Side-chain replacements in a nanobody modelled against molybdopterin converting factor subunit 1

Target, molybdopterin converting factor subunit 1 from an Alphaproteobacteria bacterium: MKVKYFAWLRQKVGTSEEDVSPPSDVATVQDLVTWLSAQSARHADAFSEAKVFGAAIDKKVATFATPIAGASEVAFFPPFTGG

Starting nanobody (VHH): EVQLAESGGGLVEPGGSLRLSCAASGRVSRPANMGWGRQAPGKQRELVATIDDEKEYVYVDSVKGRFTISRDNAKNTVYLQMNSLKPEDTAVYYCNADQLDSRGRPVSSWGQGTQVTVSS

The target site combines aromatic and nonpolar residues (F6, A7, W8, F77, P78, F80) with basic ones (K4, R10, K59, K60). The binder meets it with all three CDRs and some framework residues. Numbering is sequential along each chain and follows no antibody scheme. All structures and binding changes here are computational predictions, not experimental observations. Each candidate is made from, and compared with, the best design so far.

(1) As far as binding the target goes, D52→L is predicted to be detrimental. In CDR2, D52 lies against target F6 and A7, hydrogen bonds to the A7 backbone and forms a salt bridge with target R10. Leucine can make neither polar interaction, which may explain why no reliable pose emerges. D52 stays.

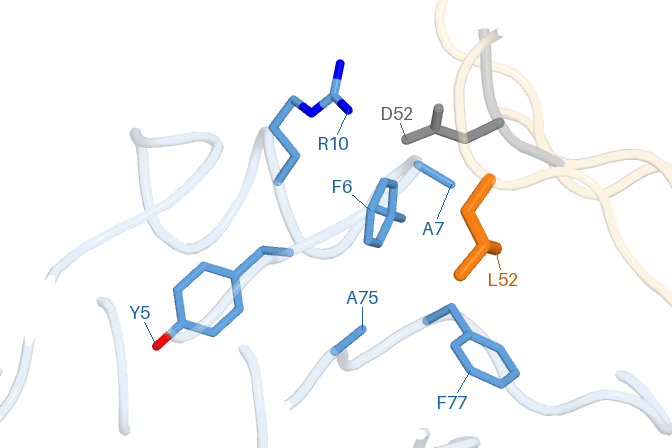
Binder D52→L near target F6, A7 and R10, with the old side chain gray, the new one orange and target residues blue. In every panel, a dashed line is a polar contact in that particular model; the discussion ignores those that don't recur across predictions.

(2) Per the model, N33→L probably boosts affinity for the target. In CDR1, asparagine touches target A7 and P78, whereas leucine touches only P78, and binder T50 loosens from target F77. The contacts show no gain, but a nonpolar side chain plausibly suits the proline ring better than an amide does. L33 is carried forward.

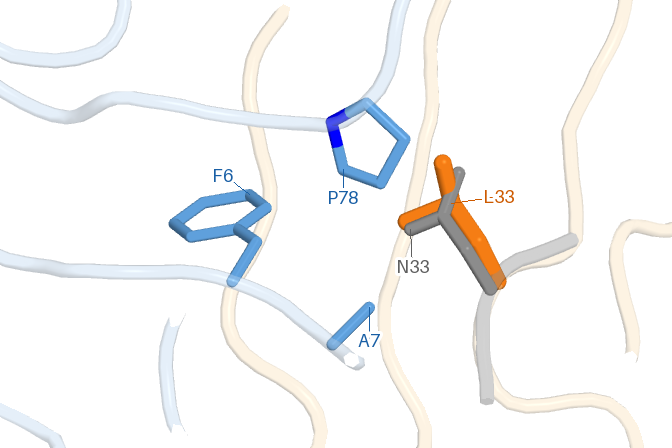
Binder N33→L beside target F6, A7 and P78.

(3) E56→L + Y59→L, both in CDR2, is expected to make a much worse binder. E56 packs against target K4 and F6 and forms salt bridges with K4 and K59, while binder Y59 makes backbone hydrogen bonds with target K59 and V61. The candidate cannot be placed with confidence. The lost charge is a plausible cause, though the two replacements are not separated. Neither is kept.

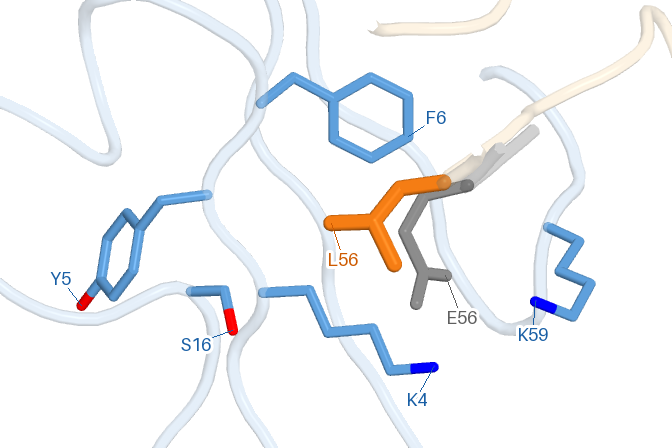
Binder E56→L near target K4, F6 and K59.

(4) Y59→E + S108→T likely disfavors complex formation in the model. Binder E59 retains the backbone bonds to target K59 and V61, and T108 in CDR3 grazes target T81 as serine does. Elsewhere, binder D52 loses its bond to target A7, and binder K64 leaves target K59. The local contacts do not explain the result, and both replacements are dropped.

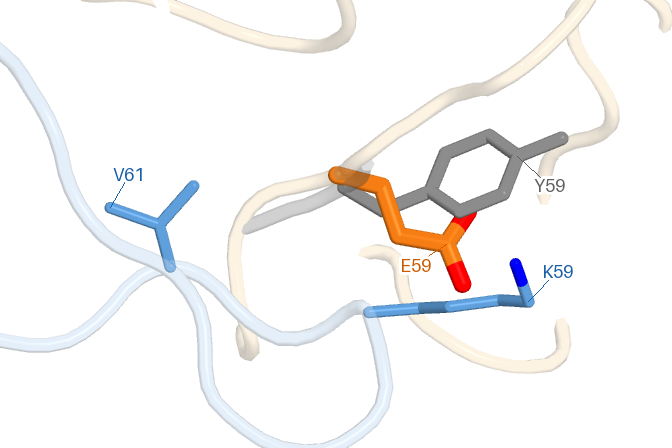
Binder Y59→E alongside target K59 and V61.

(5) For target binding, L33→V is computed to be detrimental. Valine still touches target P78, but binder R45 leaves target G82 and binder D52 loses its bond to target A7. Nonpolar character alone seems insufficient, and leucine's longer reach may matter. L33 stays.

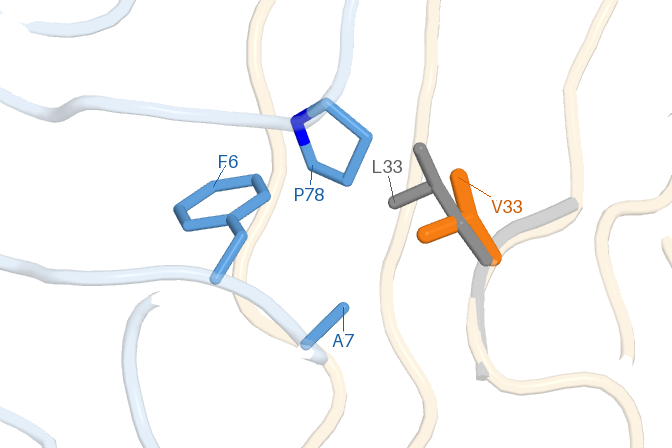
Binder L33→V with target F6, A7 and P78.

(6) Per the model, Y57→F probably does not alter affinity. Either ring at this CDR2 position rests against target K59, suggesting that the hydroxyl contributes little. Y57 is retained.

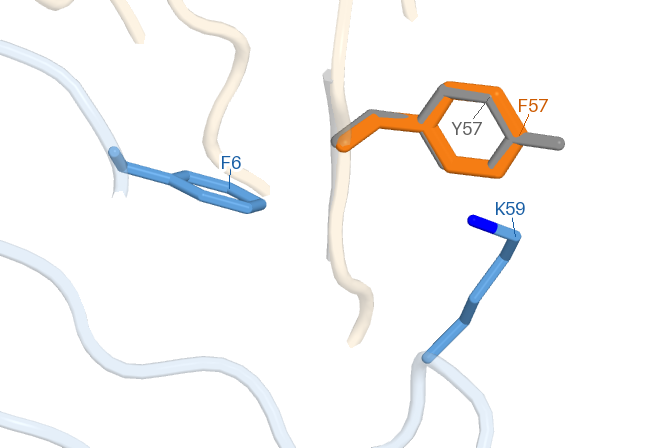
Binder Y57→F next to target F6 and K59.

(7) T50→F is predicted to give a worse binder. The CDR2 threonine only brushes target F77, whereas phenylalanine packs against both F6 and F77. However, binder D52 loses its bond to target A7, and binder E54 its packing against target R10. The added bulk may displace these neighbors, and T50 stays.

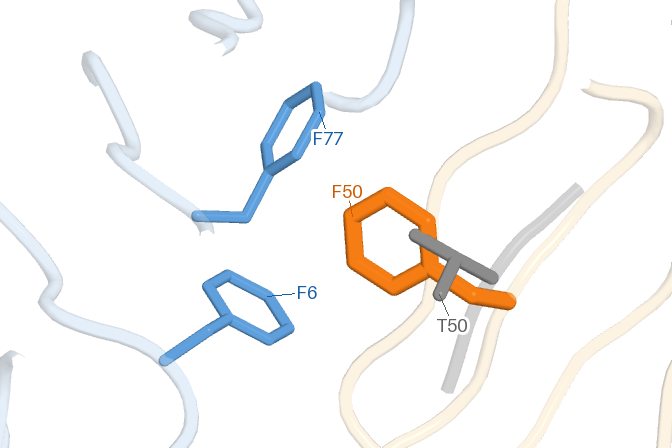
Binder T50→F beside target F6 and F77.

(8) L33→N + E54→Y likely disfavors the modelled complex. Asparagine keeps contact with target P78 but reverses the gain of candidate 2. In CDR2, tyrosine lies against target R10 without glutamate's salt bridge, and binder R45 also leaves target G82. The reversal alone could account for the outcome, so the tyrosine's share is unclear. Neither is kept.

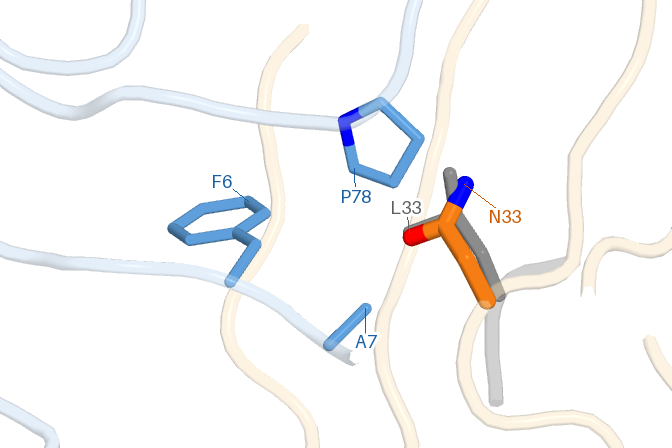
Binder L33→N near target F6, A7 and P78.

(9) As far as binding goes, D52→Y is predicted to be strongly detrimental. No reliable pose is found once the aspartate bridging target R10 and the A7 backbone is gone. Together with candidate 1, this suggests a need for a compact acidic side chain. D52 stays.

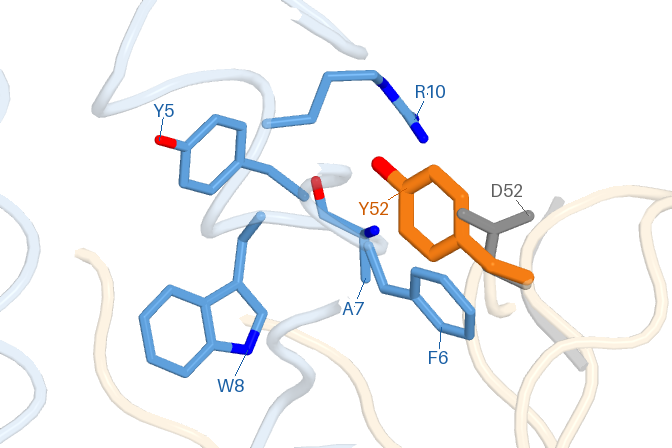
Binder D52→Y, laid onto the earlier design's pose, among target F6, A7, W8 and R10.

(10) According to the model, D98→N probably boosts affinity. The CDR3 aspartate scarcely reaches target P78 and P79. Asparagine packs against P78 and hydrogen bonds to target W8 and the P79 backbone, plausibly because its amide can donate a hydrogen bond as well as accept one. Binder P31 gains packing against target A7 and W8 and a backbone bond with W8, while binder A32 and R45 lose packing. N98 is carried forward.

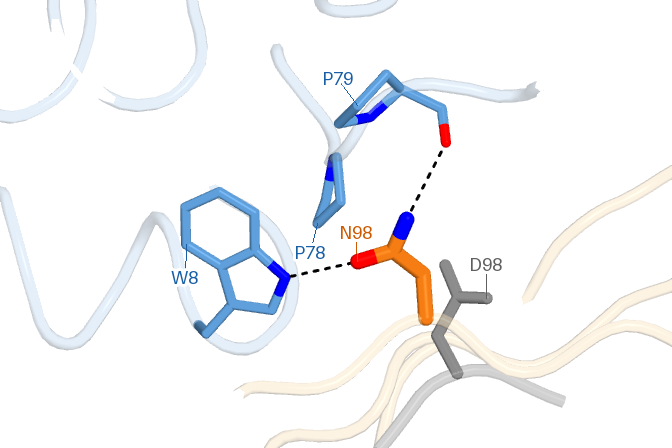
Binder D98→N with target W8, P78 and P79.

(11) Y57→E is expected to make a worse binder. Glutamate only grazes target F6 and K59 and forms no salt bridge with the lysine. Given the tolerance of phenylalanine, ring packing against K59 appears more useful here than an opposite charge. Y57 stays.

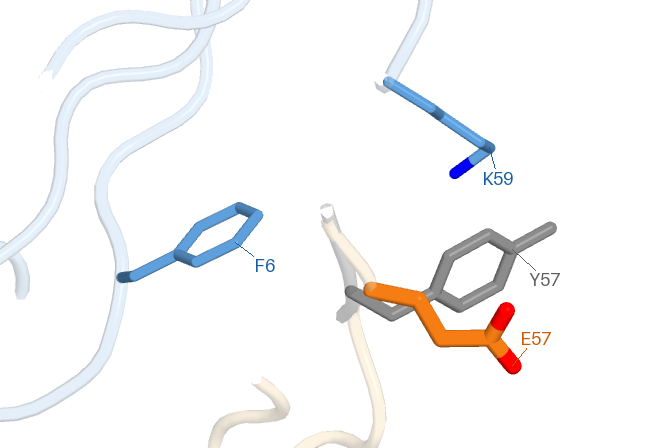
Binder Y57→E near target F6 and K59.

(12) D53→E + R103→Y likely leaves complex formation unaffected in the model. In CDR2, E53 preserves the salt bridge to target R10, although binder E54 loses its own. Position 103 in CDR3 has no persistent target contact with either side chain. The pair is not adopted.

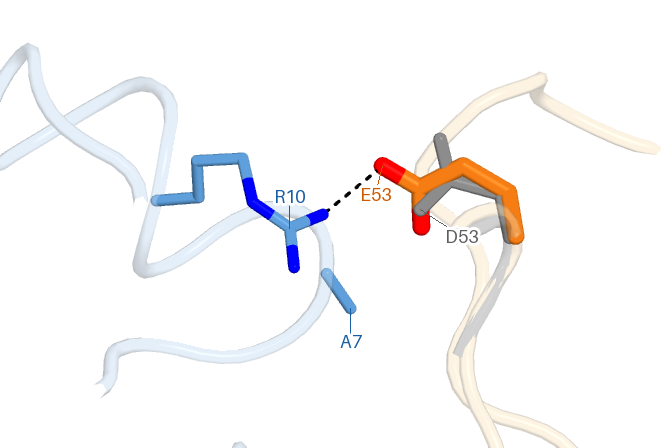
Binder D53→E beside target A7 and R10.

(13) In terms of target binding, E54→D is computed to be detrimental. The shorter acid keeps the salt bridge to target R10 but no longer packs against it. Binder P31 loses its contacts with target A7 and W8, while binder A32 and R45 regain some packing. Length seems to matter as well as charge, and E54 stays.

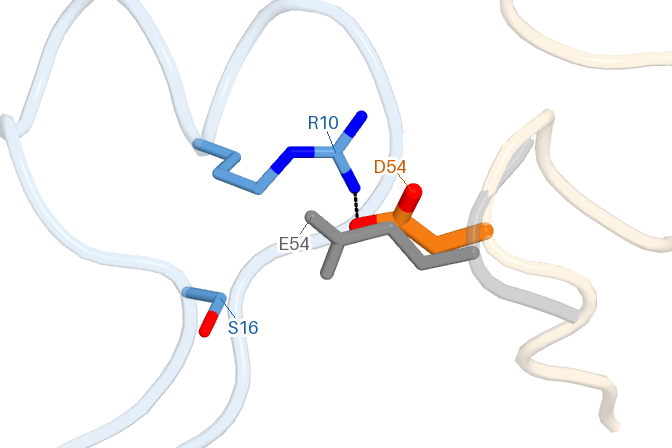
Binder E54→D with target R10 and S16.

(14) Per the model, V58→Y probably lowers affinity sharply. This CDR2 valine sits among target F6, A56, K59 and F77, and the tyrosine candidate has no dependable pose. The space is probably too tight for a ring. The replacement is dropped.

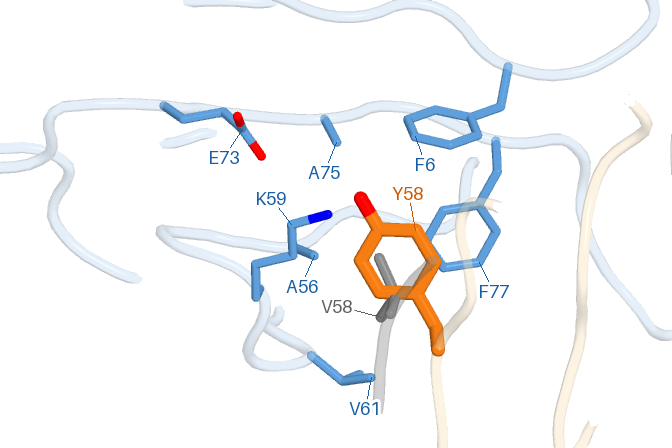
Binder V58→Y among target F6, A56, K59 and F77.

(15) A32→S + V58→A is predicted to give a better binder. In CDR1, serine grazes target A7 as alanine does, while A58 only lightly touches target F6, A56, K59 and V61. Binder R45 gains packing against target F80, and binder V60 against target V61. Binder P31 loses its backbone bond with target W8, and binder L33 its contact with target A7. Less bulk at 58 may let the surfaces settle together, but neither replacement is tested alone. Both are carried forward.

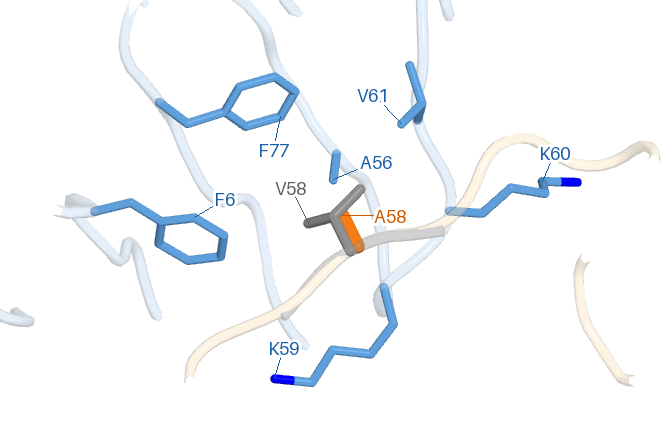
Binder V58→A among target F6, A56, K59, V61 and F77.

(16) E54→F + N98→A likely disfavors the modelled complex. Phenylalanine lies against target R10 without a salt bridge, and binder D53 loses its bridge too. Alanine touches target W8 but gives up the hydrogen bonds to W8 and P79 and the packing against P78. Either replacement could be responsible, and neither is kept.

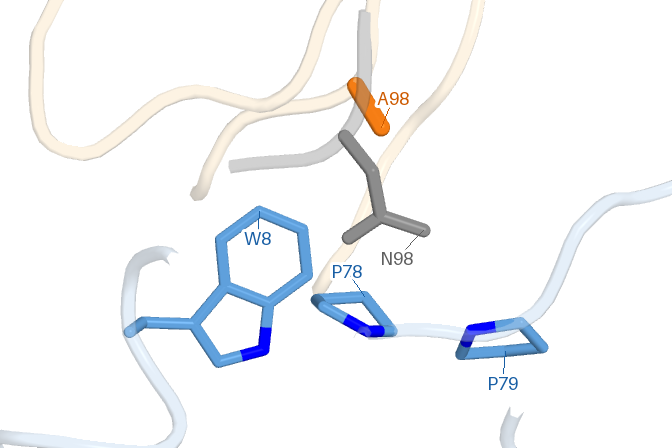
Binder N98→A near target W8, P78 and P79.

(17) As far as binding the target goes, L33→F is predicted to be strongly detrimental. Leucine by now packs against target F6, F77 and P78, and phenylalanine adds A7. However, binder W110 loses its hydrogen bond to the target T81 backbone, and binder K64 leaves target K60. The ring may overfill the site and shift the binder. L33 stays.

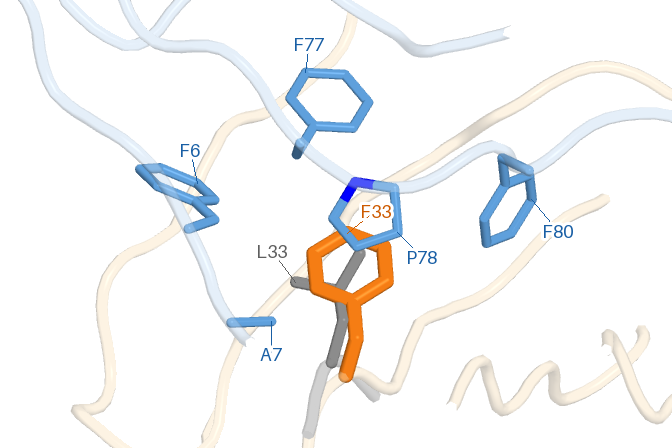
Binder L33→F among target F6, A7, F77 and P78.

(18) Per the model, E56→I probably lowers affinity substantially. Isoleucine keeps contact with target F6 and removes a like-charge approach to target E73, but forfeits the salt bridges to target K4 and K59. Binder L33, R45 and N98 also lose packing. In line with candidate 3, the acid appears to be worth more than the repulsion it brings. E56 stays.

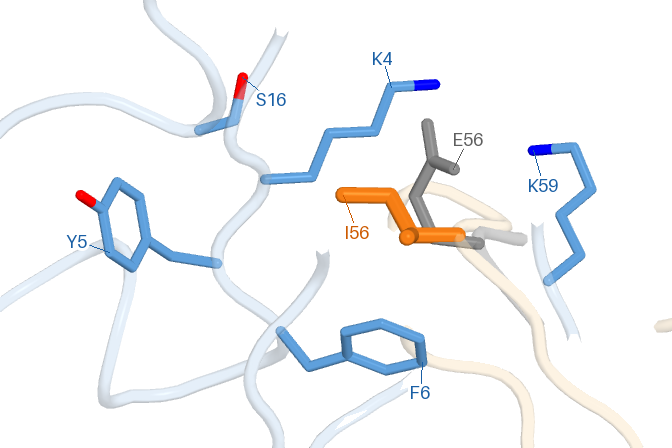
Binder E56→I near target K4, F6 and K59.

The best design overall is candidate 15, which carries A32→S + N33→L + V58→A + D98→N. It has a confidently modelled interface and is predicted to bind far better than the starting nanobody.

Final sequence: EVQLAESGGGLVEPGGSLRLSCAASGRVSRPSLMGWGRQAPGKQRELVATIDDEKEYAYVDSVKGRFTISRDNAKNTVYLQMNSLKPEDTAVYYCNANQLDSRGRPVSSWGQGTQVTVSS

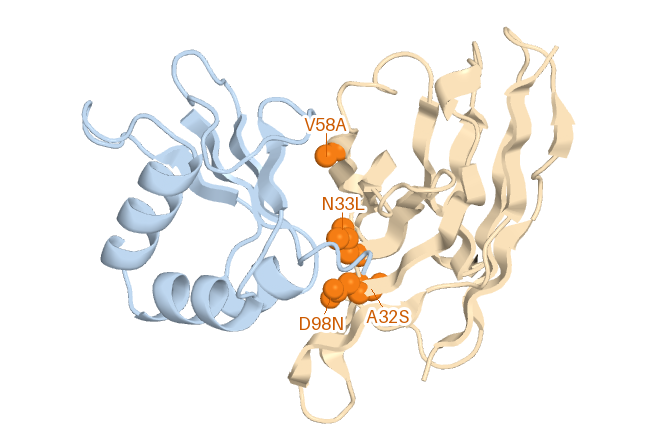
The final complex, with the target pale blue, the binder pale orange and the side chains that differ from the start as orange spheres.

Against this target, the predictions favor acidic CDR2 residues facing the basic side chains. Binder D52 and E54 engage target R10, alongside either acid at 53, and binder E56 engages target K4 and K59. At the nonpolar patch formed by target F6, F77 and P78, they favor leucine at binder position 33 and compact residues at 50 and 58, with A58 supported only in combination with S32. An amide at binder position 98 suits target W8 and the P79 backbone, and an aromatic ring at 57 suits target K59.

The modelled interface also retains the backbone pairing of binder Y59 with target K59 and V61, and the packing of binder R45, L47 and W110 around target F80, although those three framework residues are never varied. The predictions argue against nonpolar or aromatic replacements for D52 and E56, against shortening L33 or E54, and against aromatic bulk at 33, 50 or 58, even where it adds contacts.